Mutating a nanobody against an ACT domain-containing protein

The target, an ACT domain-containing protein from Alphaproteobacteria: MPDAPAGPKQDAERCVRAIFFVTAPADPSLVPRLVEPFAKLGLTPSRLHISREDGDGAEVSADLRIQDIPANTAHLLEKALRRIVGVRSVIALVE

The starting nanobody, numbered sequentially along its chain: QVQLQESGGGSVQAGGSLKLSCAASGRTSSLEQMGWFRQAPGQDREFVATIIRSGGTAYADSVKGRFTISRDNAKNTGYLQMNSLKPEDTAVYYCAASFKVNNFLERGYDYWGQGTQVTVSS

A model of the two together, with the target as the first chain:
């Protein structure tokens, strides 16, 4: 990310690290849909870890991480993940 | 190694506020992440909020806008300000901590407090 020039756009130009935790019912099509928002933005997650949870295996959790992206891009990713059909929750930590 | 002690729990009417504290003691110099979880009777423990040393925060959707997590790194103490409390917020609240930034599952935290009861009545 380039250094920000002097001016009012500081948050949009700051690069961040983001962690997204997603829960959803188990669905064979979920994994491609979780990565699609990253691909559309030309990004590769630095971590993608998916687990079937204990019990009957009806739920999955996903830990998706990425760094060195603009803060606005992290926001777009969070909103895109929340819009995926079947996603129950998205918890995002941006630093 | 690290012990966590919650305080500030109690009973309040719906719409009220409480501030929970989590005091860390022991080898606390490297605590990176602190978080709050809660468990109502008959339910699984659920994530509430987390904060990392740099100040980044995340919240469960059910509490976003009503709860605020903060920390005082000099005192090794975390706080959870809970406003606009509802009966469904009634639970035992647990403080948790880790030396590294982890995901938001309870198994990502290394240290846990004993819990403090929060009861919100109609």
């Amino acid at each position: 990310m380039p250094d920000a020039p002097a001016g009012p756009k500081q948050d949009a130009e700051r690069c961040v690290r983001a962690i997204f935790f997603v829960t959803a019912p188990a669905d064979p099509s979920l994994v491609p849909r979780l990565v699609e928002p990253f691909a559309k933005l030309g990004l590769t997650p630095s971590r993608l870890h998916i687990s079937r949870e204990d019990g009957d295996g009806a739920e999955v959790s996903a830990d998706l991480r990425i760094q060195d992206i603009p803060a606005n891009t992290a926001h777009l990713l969070e909103k895109a993940l929340r819009r995926i059909v079947g996603v129950r929750s998205v918890i995002a930590l941006v630093e | 190694q690290v012990q966590l002690q919650e305080s500030g729990g109690g009973s309040v009417q719906a719409g009220g506020s409480l501030k929970l504290s989590c005091a860390a003691s022991g080898r606390t110099s490297s605590l990176e992440q602190m978080g709050w979880f809660r468990q109502a009777p008959g339910q699984d423990r659920e994530f509430v909020a987390t904060i990392i040393r740099s100040g980044g925060t995340a919240y469960a959707d059910s509490v976003k806008g009503r709860f605020t997590i903060s920390r005082d790194n000099a005192k090794n103490t975390g706080y959870l300000q809970m406003n606009s409390l509802k009966p469904e917020d009634t639970a035992v609240y647990y403080c948790a901590a880790s030396f590294k930034v982890n995901n938001f599952l309870e198994r990502g935290y290394d240290y846990w407090g004993q819990g403090t009861q929060v009861t919100v009545s109609s």

All structures and binding outcomes here are computed predictions rather than measurements.

Is the Ala58Phe/Val101Arg nanobody predicted to lose affinity for the target? Result: Yes, affinity is lost. The mutations add an aromatic ring to CDR2 and a positive charge to CDR3. Neither this design nor the starting one docks reliably, so contacts cannot explain the difference. The starting sequence remains the template, the best design so far and the one each new design is built from and compared with.

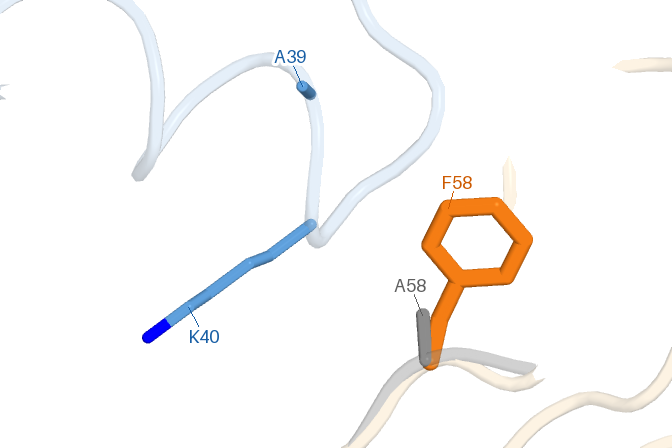
Ala58Phe near target Ala39 and Lys40, with the old binder laid onto the new pose, the old side chain gray, the new one orange and target residues blue. In every panel, a dashed line is a polar contact in that particular model; the text counts only contacts that most of the models share.

Is the Asn102Leu/Leu105Met variant predicted to be the better binder? Result: Yes, far better. With these two CDR3 mutations, a well-defined complex appears. Met105 rests against Phe21 and Ile91, hydrophobic residues on the target's strands, while Leu102 grazes target Asp63 and Arg65. This design alone cannot show which mutation matters more. Both enter the template.

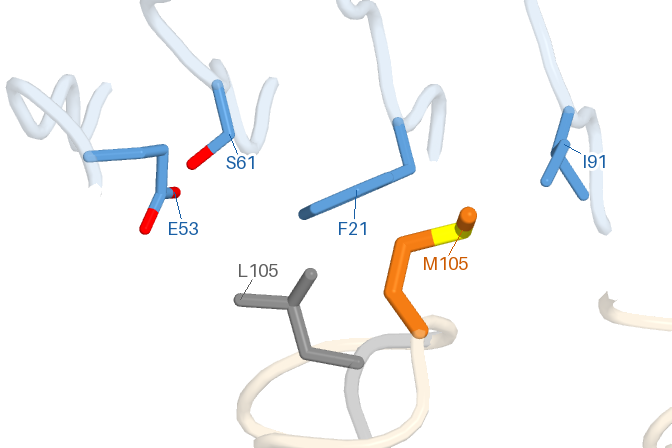
Leu105Met with target Phe21, Glu53, Ser61 and Ile91.

Is predicted binding better after the reversal Leu102Asn, or not? Result: It is much worse. Swapping leucine for the polar amide leaves the binding mode uncertain, so Met105 is not enough by itself. Leu102 matters more than its light contacts suggest, perhaps by shaping CDR3, and it stays.

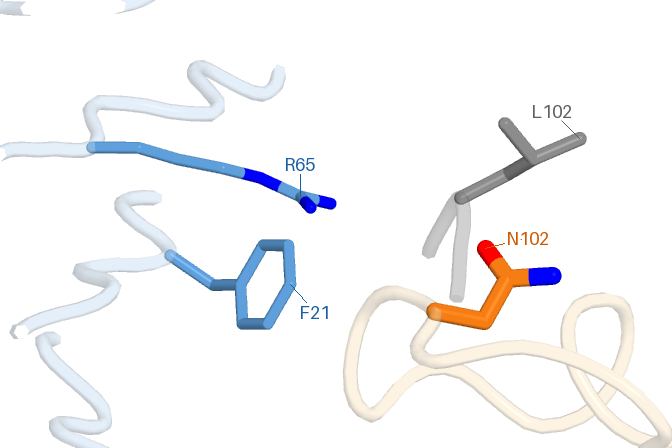
Leu102Asn with target Phe21 and Arg65.

Does Gly56His cost the nanobody predicted affinity? Result: Yes, a great deal. In the template, the backbone of Gly56 in CDR2 hydrogen-bonds to target Glu95. With histidine, no dependable complex forms. Glycine takes up little room and allows backbone angles that other residues resist, and either property may be needed here.

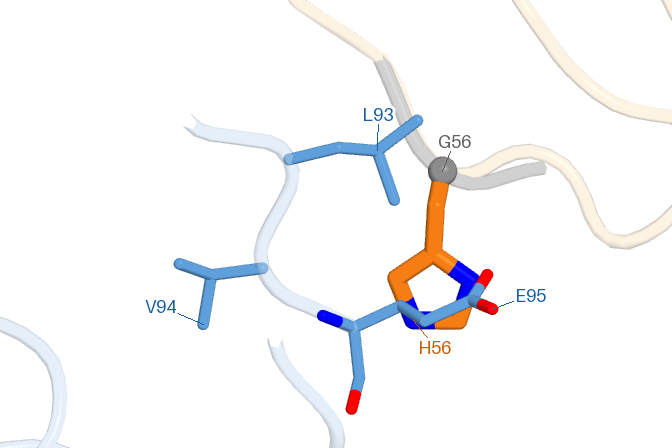
Gly56His laid onto the template's pose, with target Leu93, Val94 and Glu95.

Is the Thr57Ala variant predicted to bind better than the template? Result: Yes, it is better. Both residues at this CDR2 position brush target Ala92, Leu93 and Val94, so the contacts offer no clear explanation. The smaller side chain may sit more easily beside that strand. Ala57 joins the template.

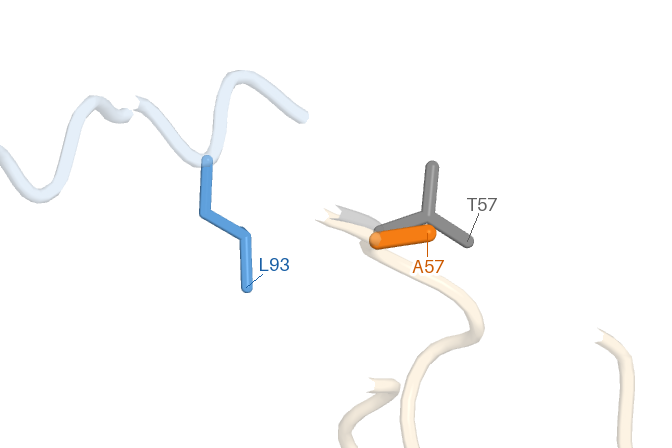
Thr57Ala with target Leu93.

Does modelled binding improve after Met105Leu, or not? Result: No, it is far worse. Met105 lies against target Phe21 and Ile91, whereas Leu105 keeps only Phe21. Over in CDR2, the hydrogen bond from Gly56 to target Glu95 also disappears, suggesting that the whole nanobody settles differently. The template keeps Met105.

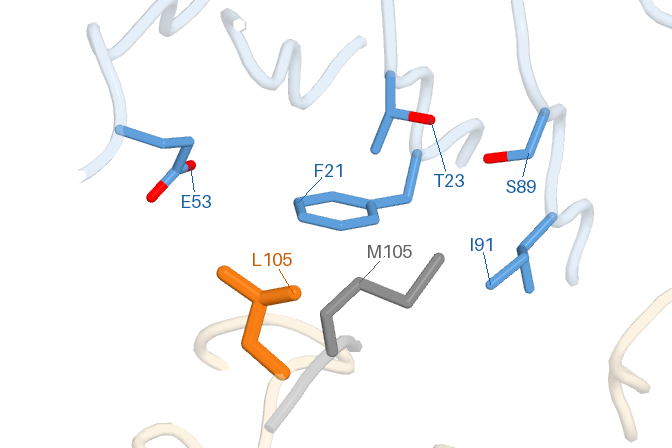
Met105Leu with target Phe21, Thr23, Glu53, Ser89 and Ile91.

Is the Gln33Leu/Met105Leu variant expected to lose affinity? Result: No, it gains affinity. This time Leu105 reaches both Phe21 and Ile91 on the target, as methionine does. The design differs from the previous one only by Gln33Leu, so that CDR1 mutation accounts for the recovery. Yet neither Gln33 nor Leu33 makes steady contact with the target. The effect is probably indirect, with Leu33 perhaps supporting the binding loops. Both mutations are carried forward.

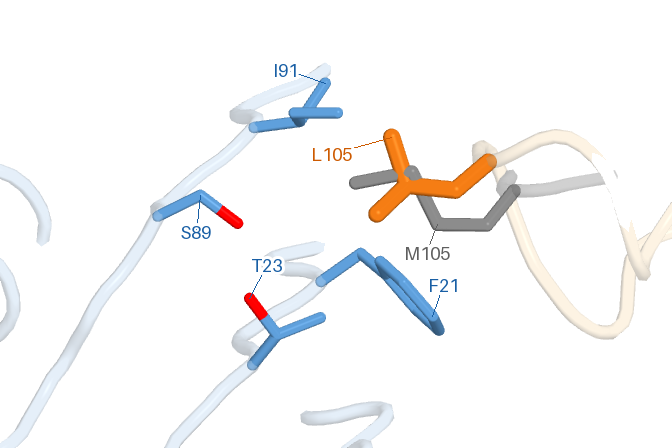
Met105Leu in the double mutant, with target Phe21, Thr23, Ser89 and Ile91.

Is the Ala58Pro variant predicted to be the stronger binder? Result: No, it is much weaker. Ala58 in CDR2 nestles against target Leu93, and with proline the docking becomes unreliable. Proline restricts the backbone and lacks an amide hydrogen, so it may distort this stretch. The template is unchanged.

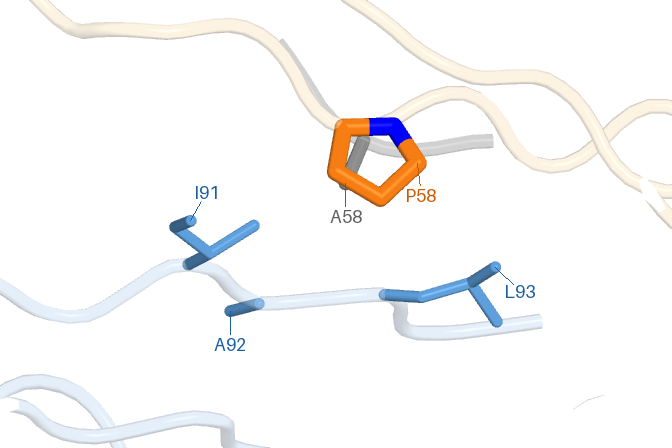
Ala58Pro with target Ile91, Ala92 and Leu93.

Is computed binding better after Ser54Asp/Gly56Ala, or not? Result: It is far worse. Ser54 and the Gly56 backbone both hydrogen-bond to target Glu95, and the variant has no settled position on the target. Aspartate could repel the glutamate, and even alanine's methyl group could crowd CDR2, but their effects cannot be separated here.

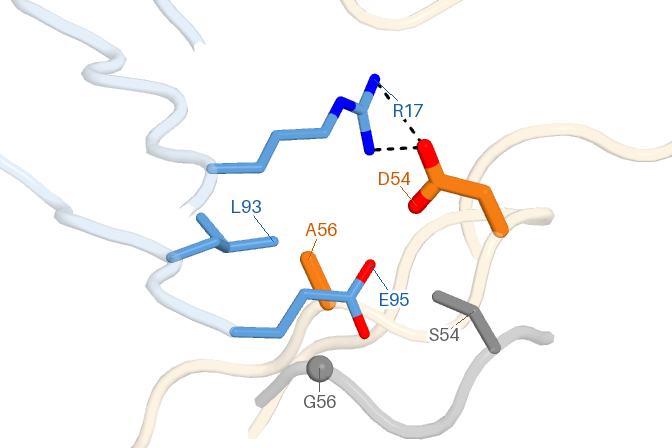
Ser54Asp/Gly56Ala with target Arg17, Leu93 and Glu95.

Does the Ala58Pro/Leu102Tyr variant lose predicted affinity? Result: Yes, the loss is large. In the template, Ala58 meets target Leu93, and Leu102 now skims target Phe21, Arg47 and Asp63. The variant cannot be placed with confidence. Since Ala58Pro alone has that effect, this says little about tyrosine at 102.

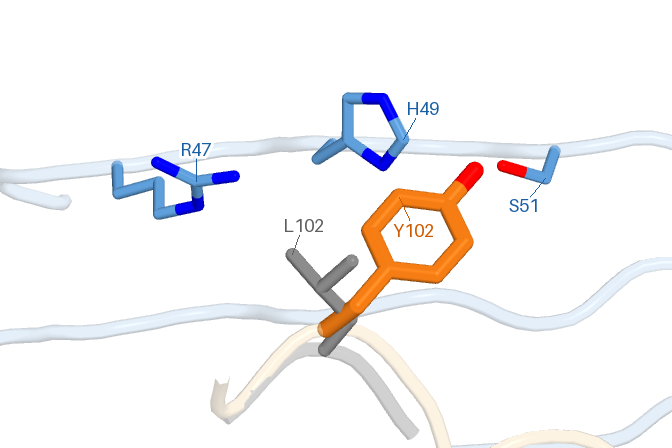
Leu102Tyr laid onto the template's pose, with target Arg47, His49 and Ser51.

Is Gly56Thr/Ala57Leu predicted to make a better binder? Result: No, a far worse one. The template's hydrogen bond from Gly56 to target Glu95, and Ala57's light touch on target Ala92 through Val94, give way to an ill-defined complex. Both mutations add bulk where smaller residues have fared better, so crowding by either is plausible.

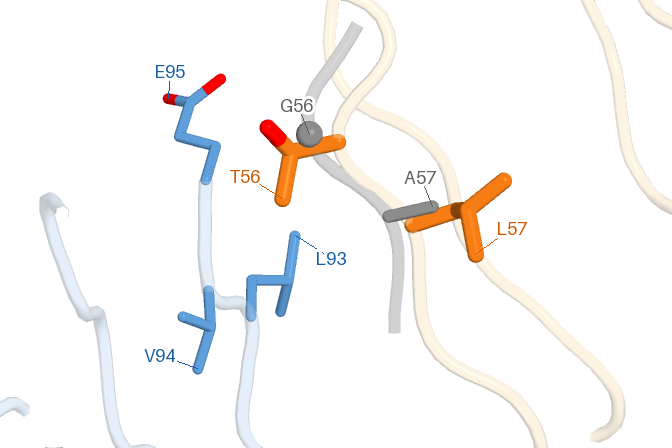
Gly56Thr/Ala57Leu with target Leu93, Val94 and Glu95.

Is binding expected to be better after Gly55Leu, or not? Result: It is much worse. Gly55 makes only glancing contact with target Glu95, yet leucine there leaves no convincing binding mode. This glycine may let CDR2 turn so that its neighbors, Ser54 and Gly56, can both reach the glutamate.

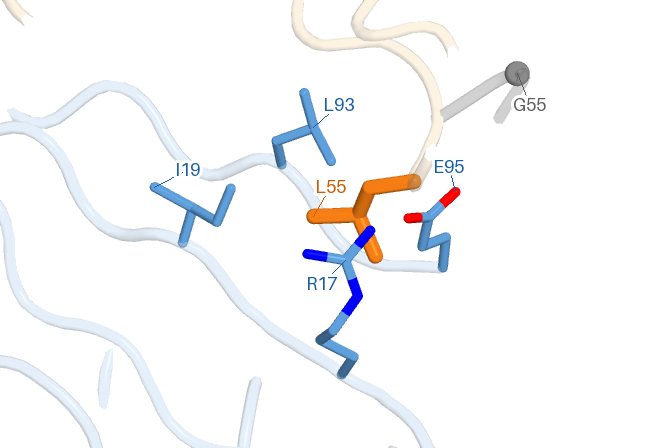
Gly55Leu laid onto the template's pose, with target Arg17, Ile19, Leu93 and Glu95.

Is the Gly56Arg/Leu102Ser variant predicted to lose affinity? Result: Yes, heavily. Arginine could in principle pair with target Glu95, but no reliable complex emerges. The design gives up both the glycine that bonds to that residue and the leucine that grazes target Phe21, Arg47 and Asp63. Earlier single mutations show that both positions are sensitive, so either could be responsible.

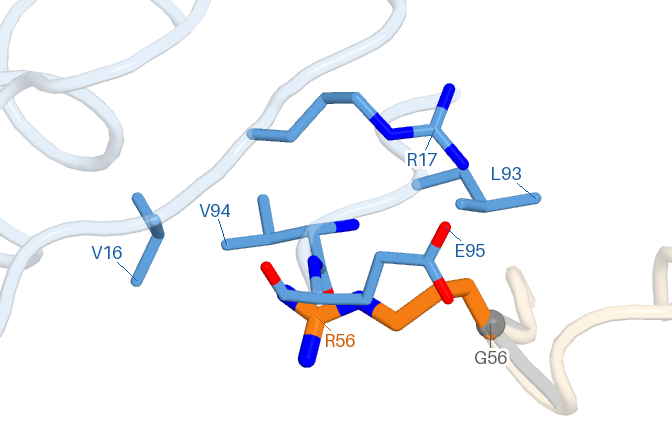
Gly56Arg laid onto the template's pose, with target Val16, Arg17, Leu93, Val94 and Glu95.

Is the Leu102Phe/Phe104Leu variant the better binder in the predictions? Result: No, it is far worse, although it still docks. Phe104 in CDR3 covers target Ile19, Phe21, Ile91 and Leu93, while the smaller Leu104 misses Ile19. Phe102 remains a light contact, trading target Arg47 for Arg65, and the bond from Gly56 to target Glu95 is lost. The ring probably serves better at 104, filling the hydrophobic patch, though neither mutation is tested alone.

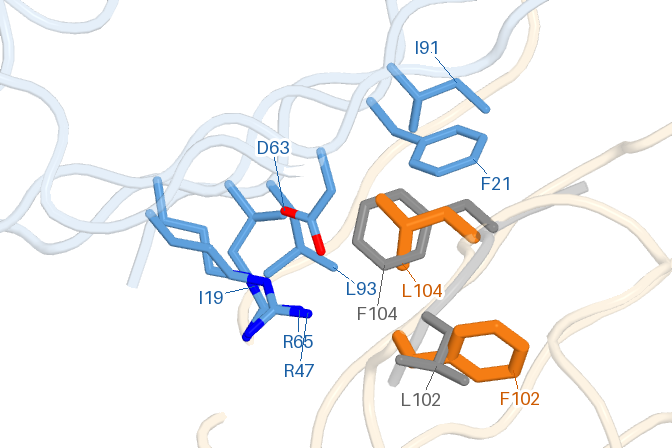
Leu102Phe/Phe104Leu with target Ile19, Phe21, Arg47, Asp63, Arg65, Ile91 and Leu93.

Is predicted binding better after Lys100Ser/Leu105Gly, or not? Result: It is much worse, and the docking is uncertain. Lys100 in CDR3 has no lasting contact with the target, whereas Leu105 presses against target Phe21 and Ile91. Removing that hydrophobic side chain is the likelier cause, but an indirect role for Lys100 cannot be excluded.

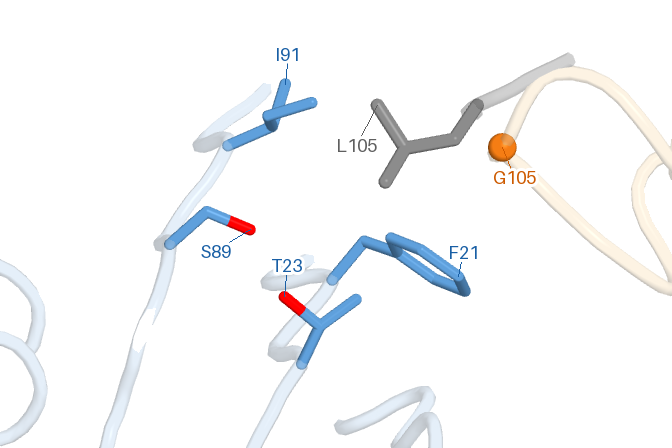
Leu105Gly laid onto the template's pose, with target Phe21, Thr23, Ser89 and Ile91.

Does Leu105Val lower the modelled affinity? Result: Yes, sharply. Leucine spans target Phe21 and Ile91, but with valine the nanobody finds no clear footing. Valine is also hydrophobic, yet it is shorter and branches next to the backbone, so reach and shape appear to matter too.

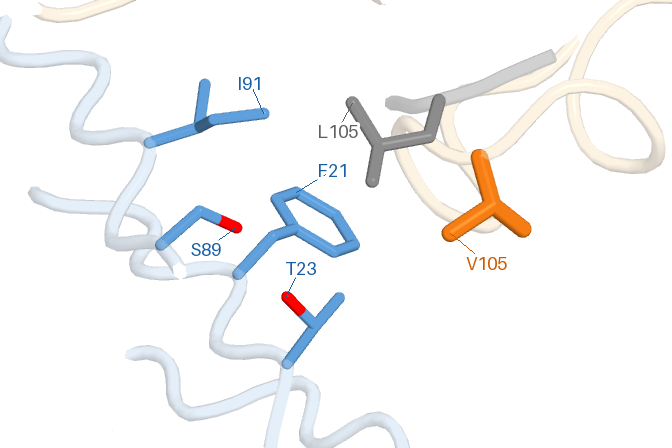
Leu105Val with target Phe21, Thr23, Ser89 and Ile91.

Is the Gly56Asp variant predicted to be the better binder? Result: No, it is far worse. The complex, with its backbone hydrogen bond to target Glu95, is no longer confidently modelled. Charge repulsion may contribute, but every design replacing Gly56 fares badly whatever the charge, which points to limited room or a need for glycine's backbone geometry.

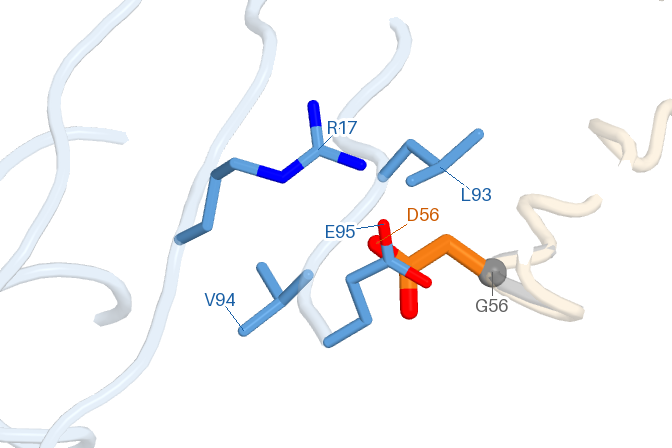
Gly56Asp laid onto the template's pose, with target Arg17, Leu93, Val94 and Glu95.

The best design overall is the template from the Gln33Leu/Met105Leu step. It differs from the start by Gln33Leu/Thr57Ala/Asn102Leu, with position 105 back at leucine. It has a confidently modelled interface and is predicted to bind far better than the starting nanobody.

Its sequence: QVQLQESGGGSVQAGGSLKLSCAASGRTSSLELMGWFRQAPGQDREFVATIIRSGGAAYADSVKGRFTISRDNAKNTGYLQMNSLKPEDTAVYYCAASFKVLNFLERGYDYWGQGTQVTVSS

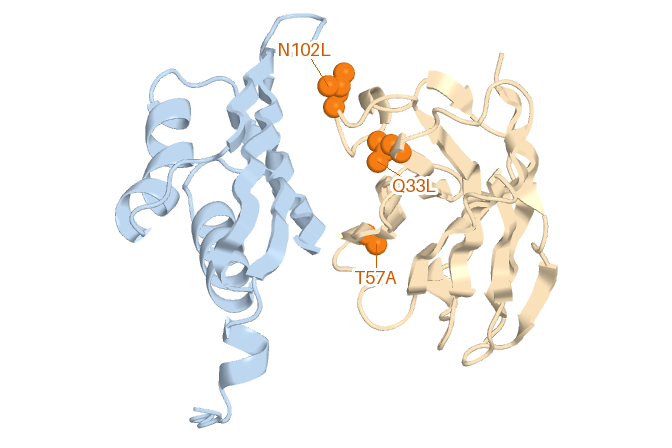
The final complex, with the target pale blue, the binder pale orange and side chains that differ from the start as orange spheres.

The predictions favor a binder that covers the target's hydrophobic patch of Ile19, Phe21, Ile91 and Leu93. In the nanobody, that means an aromatic Phe104 and a long hydrophobic side chain at 105, either methionine or, alongside Leu33, leucine. Leucine is also preferred at 102 despite its slight contact. Around them, the nanobody's Asn103 lies against target Phe21, its framework Phe47 against Ile91, and its Ile52 and Ala58 against Leu93.

At target Glu95, the predictions favor a compact CDR2, with hydrogen bonds from Ser54 and the Gly56 backbone, glycine at 55 and a small alanine at 57. Other polar contacts complete the modelled interface. The nanobody's Val101 backbone hydrogen-bonds to target Arg65, and its Arg107 forms salt bridges with target Glu53 and Asp54. Its framework Asp61 and Lys64 pair with Arg82 and Glu78 on the target's helix, although Lys64 also lies near the like-charged Arg82. None of these salt bridges is tested by mutation.

The predictions argue against replacing the nanobody's Gly55 or Gly56, placing proline at 58, returning to asparagine at 102, or shortening the hydrophobic side chain at 105, and probably against shrinking Phe104 as well.